Antibody Fv substitutions against an HPr domain-containing protein

A helical methionine, flanked by an isoleucine and a glycine, marked the site on the target, an HPr domain-containing protein from Eubacteriales.

Target sequence: MIVKDIEVQVSDNGAHLIAMLVQLASQFKSKINIKKQDKMVNAKSIMGMMAIGLTPGQNIEVNIEGEDETAAAESIENYLHGSK

Starting Fv: VH: QVQLVQSGAELKKPGSSVKVSCKASGYDFEDALDNWVKQAPGQGLEWIGRIFPGLGSPHYNQDFKDKATLTVDKSTNTAYMELSSLRSEDTAVYYCARLNDDLKIDWGQGTLVTVSS VL: DIQMTQSPSTLSASVGDRVTITCKASENILYFLSWYQQKPGKAPKLLIYGANKLETGVPSRFSGSGSGTDFTLTISSLQPDDFATYYCGQFLVGILTFGQGTKVEVK

This is the structural model for those sequences.
């Protein structure tokens, strides 16, 4: 299980940010959750991700568990930091 | 089969409150956005707010933040909307509408709330 | 807030006509748009979801197209059952915003 605190540095349109992050998370077999304060949602759920919301400059906790958890953590961190 | 069943019509006096229920059956309550929508007589659809049962955190249309209170009861798969300080302009049909990850929305049958002096 | 501008507000048509209703979003909503039909005294009925996907049981004369900001609902050959009010609705970021509606009425 990997737990990472990640700053959202991507300043994209909120719709595009959420849609792209859900698409990215869905490529991995690992269970991926986004935690903000005391609230947690499935990073593969569009409705959950829309409900929790993401804002540039915000720090979030990402919980990743599975056989590809290292690759998933790296890809998600790179995306949120604006790397491709 | 998914169904959203709302509580029955209400006749209320000005200044009172009303609580409308919306019971979901046939699927997991926690993985959807429960929305509430107002339709005044002869008017279009106006979004009131939504709640995500998995988070329990409502989000309101600014126009309704002092009028509506959204809650959920996970044990009964029921969403609630309470309208306070009722006035005649609150007379409308109120719908619950559930938005799922497949991008589909299911509508309740509507609840007529009539506020008369 | 995301605003949805629907046109026309009212449309007079005859059975057999091709009907086109447009919906414009004030910002990019990708494919997070649905079309609904509503008849008097009834709840709205889902026709199209994800901008262009036909709901189960909806006749194939209904179709949706577009993405981003410009969306279209088309009825290829209007039937008597299709006289109703139509709404577009967006649900990006978990906020549901509707167009003002298009009433399709008998010419």
């Amino acid at each position: 299980m990997i737990v990472k605190d990640i700053e959202v540095q991507v300043s994209d349109n909120g719709a595009h940010l959420i849609a792209m992050l859900v698409q990215l998370a869905s490529q991995f077999k690992s269970k991926i959750n986004i935690k903000k304060q005391d609230k947690m949602v499935n990073a593969k759920s569009i409705m959950g991700m829309m409900a929790i919301g993401l804002t540039p400059g915000q720090n979030i906790e990402v919980n990743i568990e599975g056989e590809d958890e290292t690759a998933a953590a790296e890809s998600i961190e790179n995306y949120l930091h604006g790397s491709k | 089969q998914v169904q959203l069943v709302q509580s029955g019509a209400e006749l209320k006096k000005p200044g009172s409150s009303v609580k409308v229920s919306c019971k979901a059956s046939g699927y997991d309550f926690e993985d959807a956005l429960d929305n509430w929508v107002k339709q005044a007589p002869g008017q279009g659809l106006e979004w009131i707010g939504r709640i995500f049962p998995g988070l329990g955190s409502p989000h309101y249309n600014q126009d309704f933040k002092d009028k509506a209170t959204l809650t959920v009861d996970k044990s009964t798969n029921t969403a609630y909307m309470e309208l306070s300080s009722l006035r005649s302009e609150d007379t409308a049909v109120y719908y619950c509408a559930r938005l799922n990850d497949d991008l589909k929305i299911d509508w309740g049958q509507g609840t007529l709330v009539t506020v008369s002096s | 807030d995301i605003q949805m501008t629907q046109s026309p507000s009212t449309l007079s048509a005859s059975v057999g006509d091709r009907v086109t209703i447009t919906c414009k979003a004030s910002e990019n909503i990708l494919y997070f748009l649905s079309w609904y039909q509503q008849k008097p005294g009834k709840a709205p009925k889902l026709l199209i979801y994800g901008a262009n996907k036909l709901e189960t049981g909806v006749p194939s004369r209904f179709s949706g197209s577009g993405s981003g900001t410009d969306f279209t609902l088309t009825i290829s050959s209007l039937q008597p059952d299709d006289f109703a009010t139509y709404y577009c609705g967006q649900f990006l970021v978990g906020i549901l915003t509707f167009g003002q509606g298009t009433k399709v009425e008998v010419k």

All structures and all effects of substitutions were computed, not measured. H: and L: denote the binder's heavy and light chains, each numbered sequentially, and target residues have no prefix. The parent was the best design at each step.

1. Asparagine went in place of both H:Leu55 and H:Ser57 in CDR-H2. Their contacts were unknown, because the starting Fv could not be placed reliably on the target. With these substitutions, predicted affinity decreased. The variant's placement was also uncertain, leaving the loss unexplained, and the parent stayed.

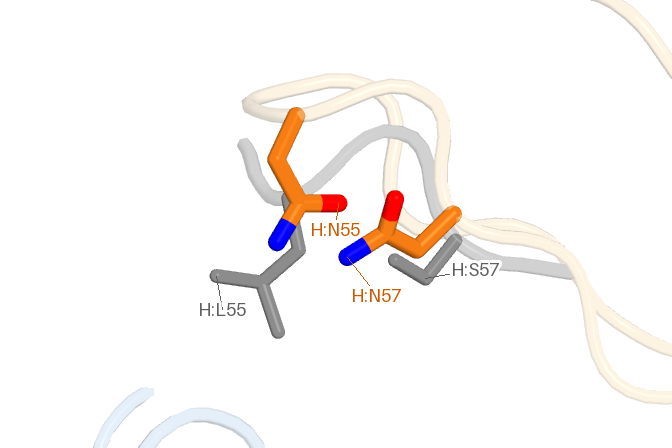
Asparagine (orange) in place of H:Leu55 and H:Ser57 (gray), with the old binder laid onto the new pose and no target residue (otherwise blue) near enough to draw. Here and below, any dashes link polar atoms that lie close in one sampled model; the text counts only contacts that most of the models share.

2. Arginine went in place of H:Leu99 in CDR-H3 and tyrosine in place of L:Gly94 in CDR-L3, neither with known partners. Carrying these larger side chains, the binder was predicted to bind worse than the parent. No dependable pose emerged to show why, and both were dropped.

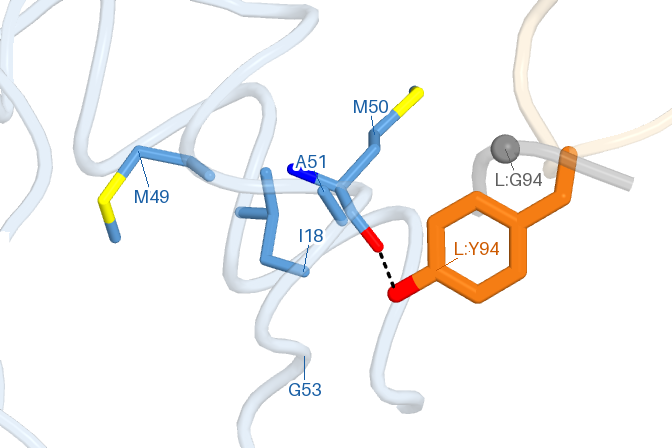
Tyrosine in place of L:Gly94, with Ile18, Met49, Met50, Ala51 and Gly53.

3. Isoleucine went in place of H:Phe52 in CDR-H2 and tyrosine in place of H:Leu103 in CDR-H3, again with the old contacts undefined. Against the parent, the variant was modelled as the weaker binder. Its position was too uncertain to interpret, and the starting Fv remained the parent.

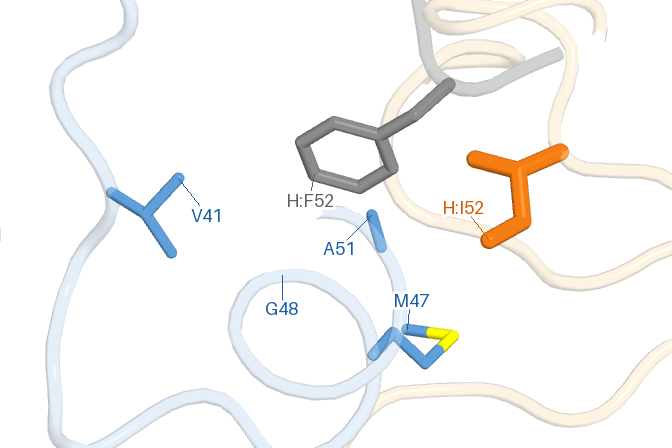
Isoleucine in place of H:Phe52, with Val41, Met47, Gly48 and Ala51.

4. Asparagine went in place of L:Val93, a CDR-L3 residue with no established contacts. With this substitution, predicted affinity increased. The Fv now took a definite pose, in which L:Asn93 grazed Gly14, Ala15 and Met50. A polar amide may have suited a partly exposed position better than valine, though such light contacts explained little. The variant became the parent.

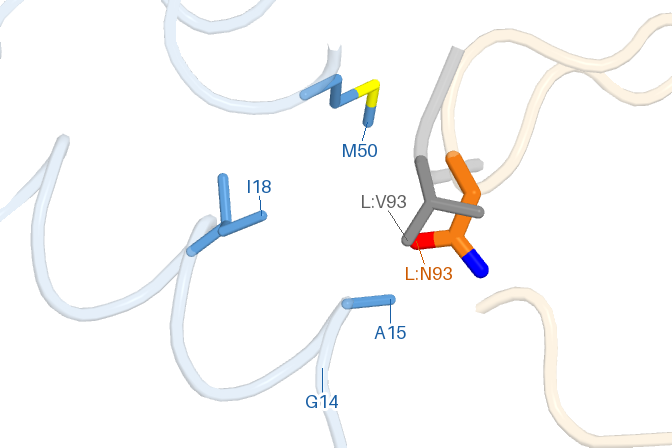
Asparagine in place of L:Val93, with Gly14, Ala15, Ile18 and Met50.

5. Phenylalanine went in place of H:Leu33 in CDR-H1, which had packed against Met47, and leucine in place of L:Asn28 in CDR-L1, which had no consistent partner. Carrying both, the binder was predicted to bind far better and became the parent. H:Phe33 covered Met47, Met50 and Ala51, while L:Leu28 rested on His16. Elsewhere, L:Phe32 gained Ala15, and H:Leu103 took over from H:Asp101 in packing against Ile46. Broader nonpolar coverage probably helped, but this variant could not divide the credit.

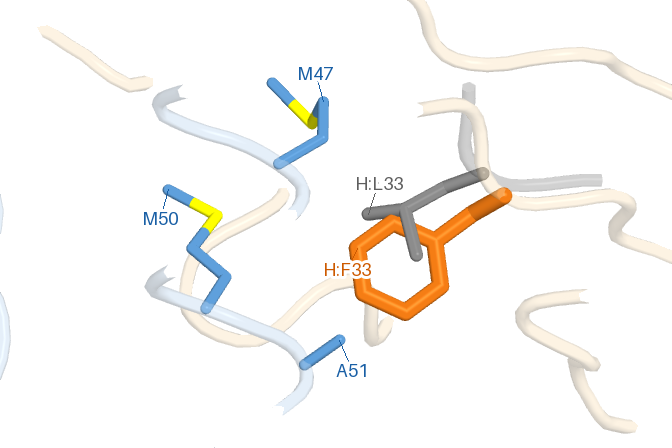
Phenylalanine in place of H:Leu33, with Met47, Met50 and Ala51.

6. Tyrosine went in place of L:Ile29 in CDR-L1, which had brushed Ala15, and leucine in place of L:Asn93, which had brushed Ile18 and Met50. Against the parent, the variant's computed binding was far weaker, and it was discarded. It had no reliable pose. The bulky tyrosine may have distorted its loop, or the missing amide may have mattered.

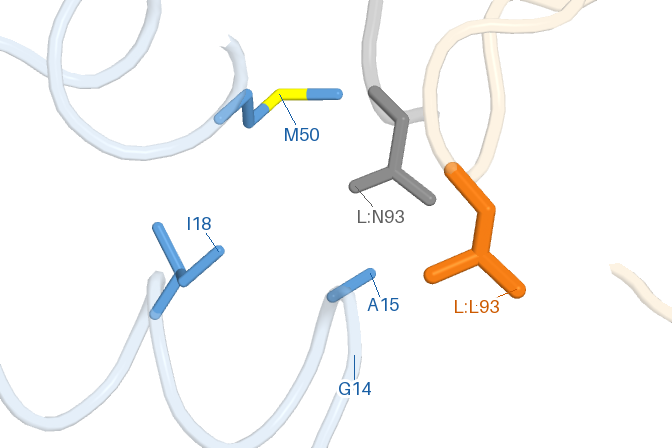
Leucine in place of L:Asn93, with Gly14, Ala15, Ile18 and Met50.

7. Leucine went in place of H:Phe33, which had covered Met47, Met50 and Ala51, and arginine in place of L:Phe91 in CDR-L3, which had also lain against Met47. With this pair, predicted affinity fell sharply, and the parent stayed. The Fv could no longer be placed with confidence. Removing two rings from around Met47 while adding a charge probably spoiled its nonpolar surroundings.

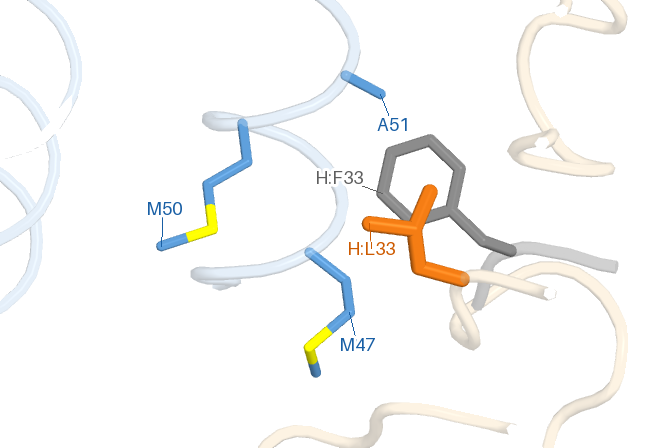
Leucine in place of H:Phe33, with Met47, Met50 and Ala51.

8. Serine went in place of L:Leu28, which had rested on His16, and valine in place of L:Asn93, which had grazed Ile18 and Met50. Carrying these, the binder was expected to bind far worse than the parent. L:Ser28 found no lasting contact, L:Val93 only brushed Met50, and L:Phe32 lost Ala15. Thinner packing over Ala15 and His16 was a plausible cause, although valine had also been the poorer residue in variant 4. Neither was kept.

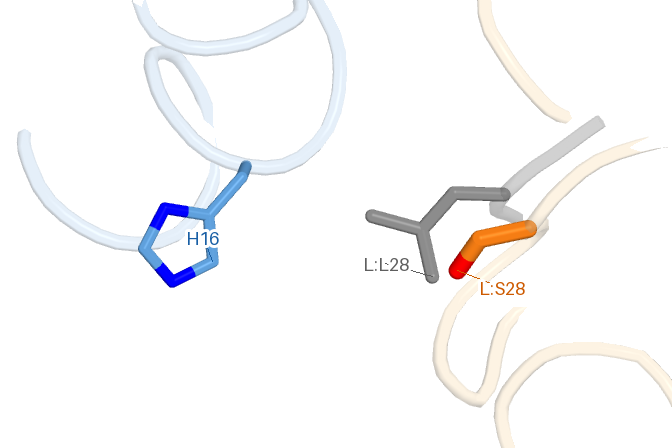
Serine in place of L:Leu28, with His16.

9. Arginine went in place of L:Leu30 in CDR-L1, which had packed against Ala15 and His16, and isoleucine in place of L:Leu92 in CDR-L3, which had met Ala15. Against the parent, the variant was predicted to bind more weakly and was set aside. L:Arg30 stayed against His16 and hydrogen-bonded to it but left Ala15, which L:Ile92 still touched. L:Phe32 also lost Ala15, and H:Leu103 lost Ile46. The new bond apparently did not repay the lost packing.

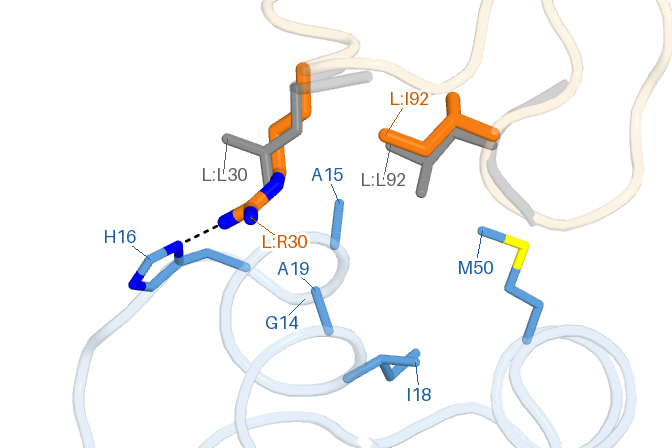
Arginine in place of L:Leu30 and isoleucine in place of L:Leu92, with target residues including Ala15 and His16.

10. Asparagine went in place of H:Ser57, which had made no regular contact with the target. With this substitution, predicted affinity stayed about the same, and the parent was retained. H:Asn57 just reached Lys39 on a target strand, probably too lightly to matter.

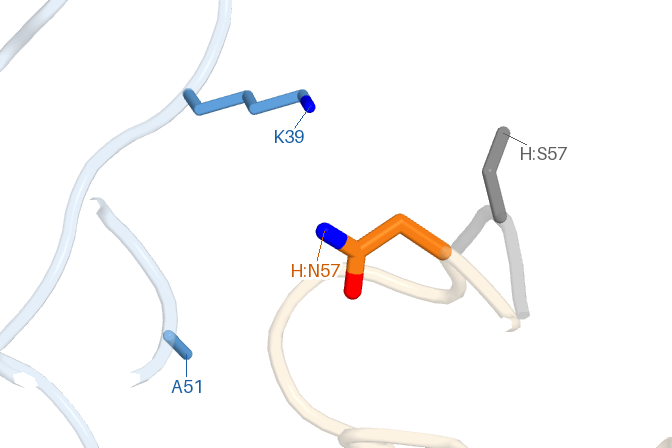
Asparagine in place of H:Ser57, with Lys39 and Ala51.

11. Proline went in place of L:Phe32 in CDR-L1, which had bridged Ala15, Ile46 and Met50, and isoleucine in place of L:Phe91, which had lain against Met47. Carrying both, the binder was modelled to bind far worse than the parent. No trustworthy pose remained. The smaller side chains probably could not fill the space left by the rings, and proline may also have bent the loop. Both were dropped.

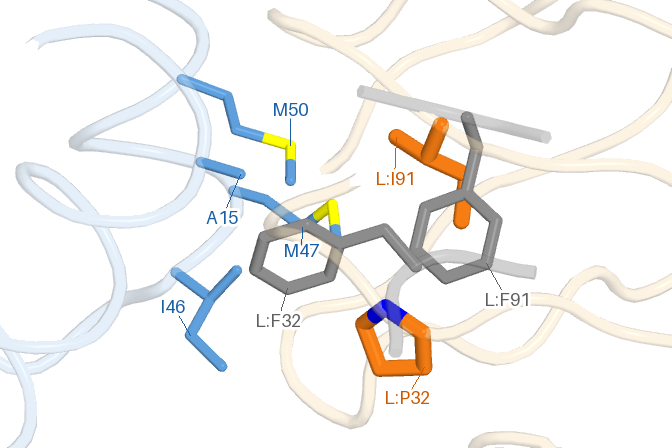
Proline in place of L:Phe32 and isoleucine in place of L:Phe91, laid onto the parent's pose, with Ala15, Ile46, Met47 and Met50.

12. Valine went in place of H:Ala32 in CDR-H1 and asparagine in place of H:Ser57; neither old residue had a consistent target partner. Against the parent, the variant was predicted to bind tighter, and it became the new parent. H:Val32 made no steady contact either, and H:Asn57 grazed Lys39. Since asparagine alone had changed little, the gain pointed to valine or to the combination. The contacts did not explain it, though valine may have braced the loop beside H:Phe33.

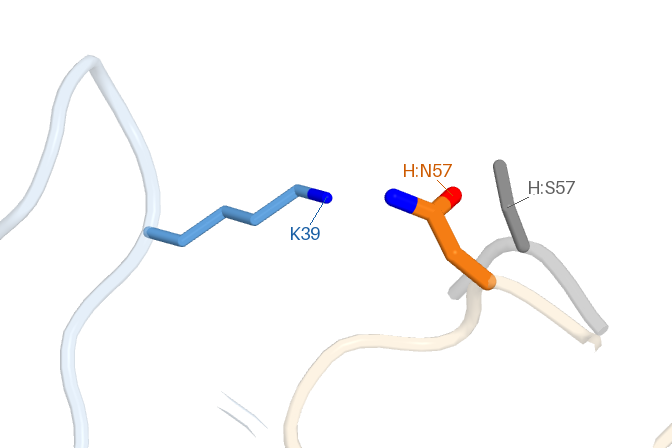
Asparagine in place of H:Ser57, with Lys39.

13. Leucine went in place of H:Phe33, the ring over Met47, Met50 and Ala51, this time alone. With this reversal, predicted affinity decreased, so phenylalanine stayed. H:Leu33 reached only Met47, suggesting that the broad ring's value lay in spanning the next turn of the helix as well.

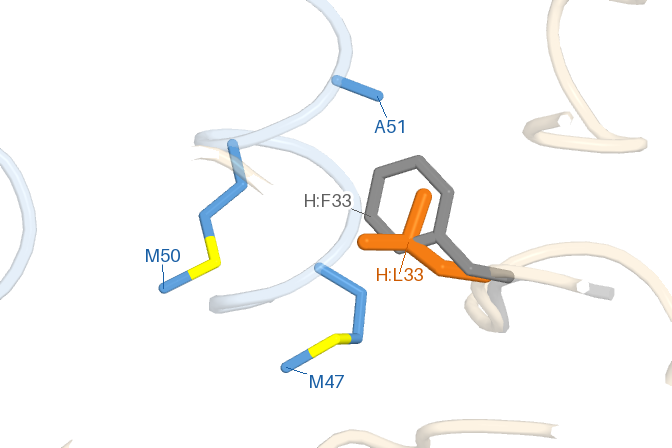
Leucine in place of H:Phe33, with Met47, Met50 and Ala51.

14. Arginine went in place of H:Asp101 in CDR-H3. The aspartate had hydrogen-bonded to Ser45 and to the backbone of Ile46 and Met47, while packing against Ser45 and Met47. Carrying arginine, the binder was predicted to bind far worse than the parent, which was kept. H:Arg101 merely brushed Met47, H:Asp31 lost Ser45, and H:Leu103 lost Ile46. The carboxylate had probably capped the free backbone NH groups at the start of the helix, which a long, positive hydrogen-bond donor could not do.

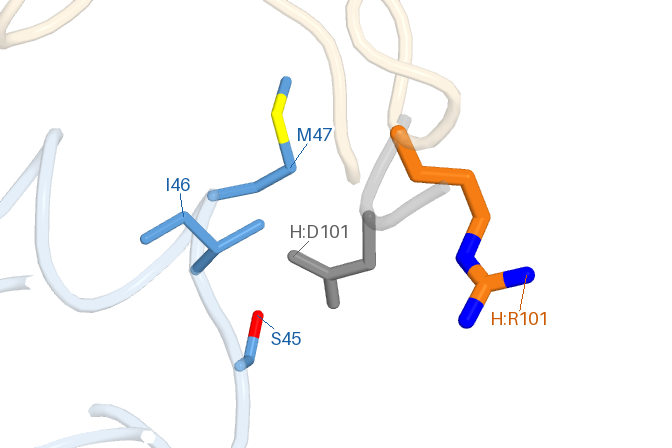
Arginine in place of H:Asp101, with Ser45, Ile46 and Met47.

15. Isoleucine went in place of H:Asn100 in CDR-H3, which had only skimmed Met47. Against the parent, the variant's computed binding was far weaker, and it was discarded. H:Ile100 skimmed Met47 too, but H:Asp31 lost Ser45, and H:Phe52 lost Met47 and Gly48. These indirect losses suggested that asparagine had supported a loop shape that the branched, nonpolar isoleucine disturbed.

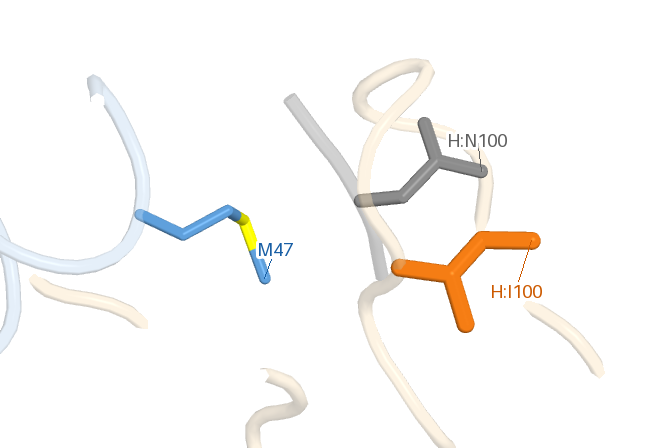
Isoleucine in place of H:Asn100, with Met47.

16. Isoleucine went in place of both H:Phe33, which had covered Met47, Met50 and Ala51, and L:Asn93, which had grazed Ile18 and Met50. With these substitutions, predicted affinity dropped steeply, and the parent stayed. The variant lacked a reliable pose. Losing either the ring or the amide could have contributed, in line with variants 13 and 4.

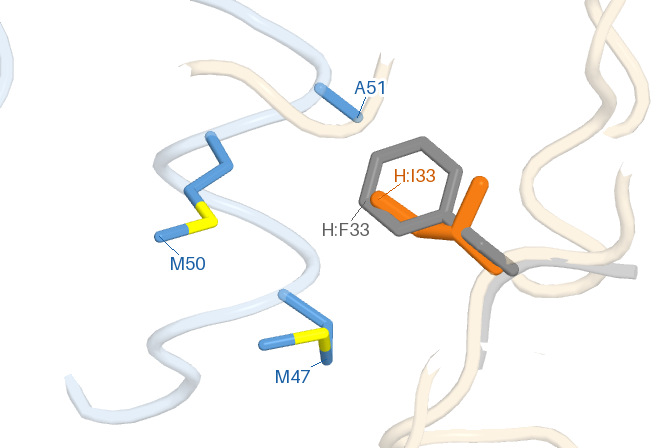
Isoleucine in place of H:Phe33, with Met47, Met50 and Ala51.

The best design was variant 12, which differed from the start by H:Val32, H:Phe33, H:Asn57, L:Leu28 and L:Asn93. It was predicted to bind far better than the starting Fv, with moderate confidence in the modelled interface.

Final Fv: VH: QVQLVQSGAELKKPGSSVKVSCKASGYDFEDVFDNWVKQAPGQGLEWIGRIFPGLGNPHYNQDFKDKATLTVDKSTNTAYMELSSLRSEDTAVYYCARLNDDLKIDWGQGTLVTVSS VL: DIQMTQSPSTLSASVGDRVTITCKASELILYFLSWYQQKPGKAPKLLIYGANKLETGVPSRFSGSGSGTDFTLTISSLQPDDFATYYCGQFLNGILTFGQGTKVEVK

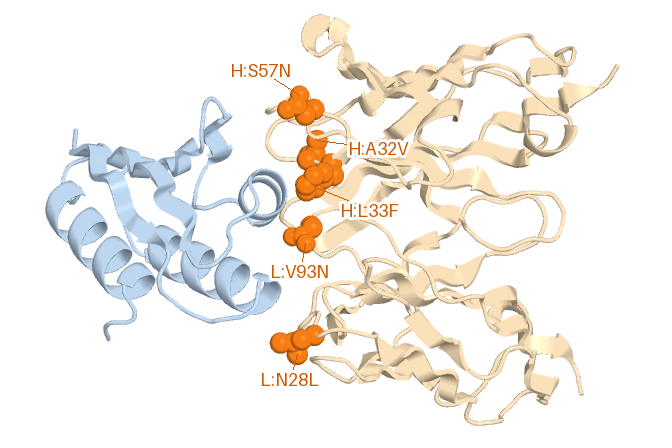
The final complex, with the target pale blue, the binder pale orange and the side chains that differ from the start as orange spheres.

Overall, the predictions favored a nonpolar enclosure for Met47, built from H:Phe33, H:Phe52, H:Leu99 and L:Phe91, with a ring preferred over leucine at H:33. Beside it they favored a short hydrogen-bond acceptor, H:Asp101, facing Ser45 and the start of the helix. Hydrophobic side chains extended the interface: H:Leu103 and L:Phe32 met Ile46, while L:Leu30, L:Phe32 and L:Leu92 covered Ala15. H:Leu55 lay against Lys39, Val41, Ala51 and Ile52, and L:Leu28 ended up on Asn13 rather than His16. These outer positions were changed only in pairs, so their individual preferences were less certain.

The predictions also favored asparagine at H:100 and L:93, and valine at H:32 in the company of H:Asn57, although these residues made little or no contact. They argued against exchanging H:Asn100 or L:Asn93 for aliphatic residues, against shrinking the rings around Met47 and Met50, and against arginine in the interface, most clearly at H:101.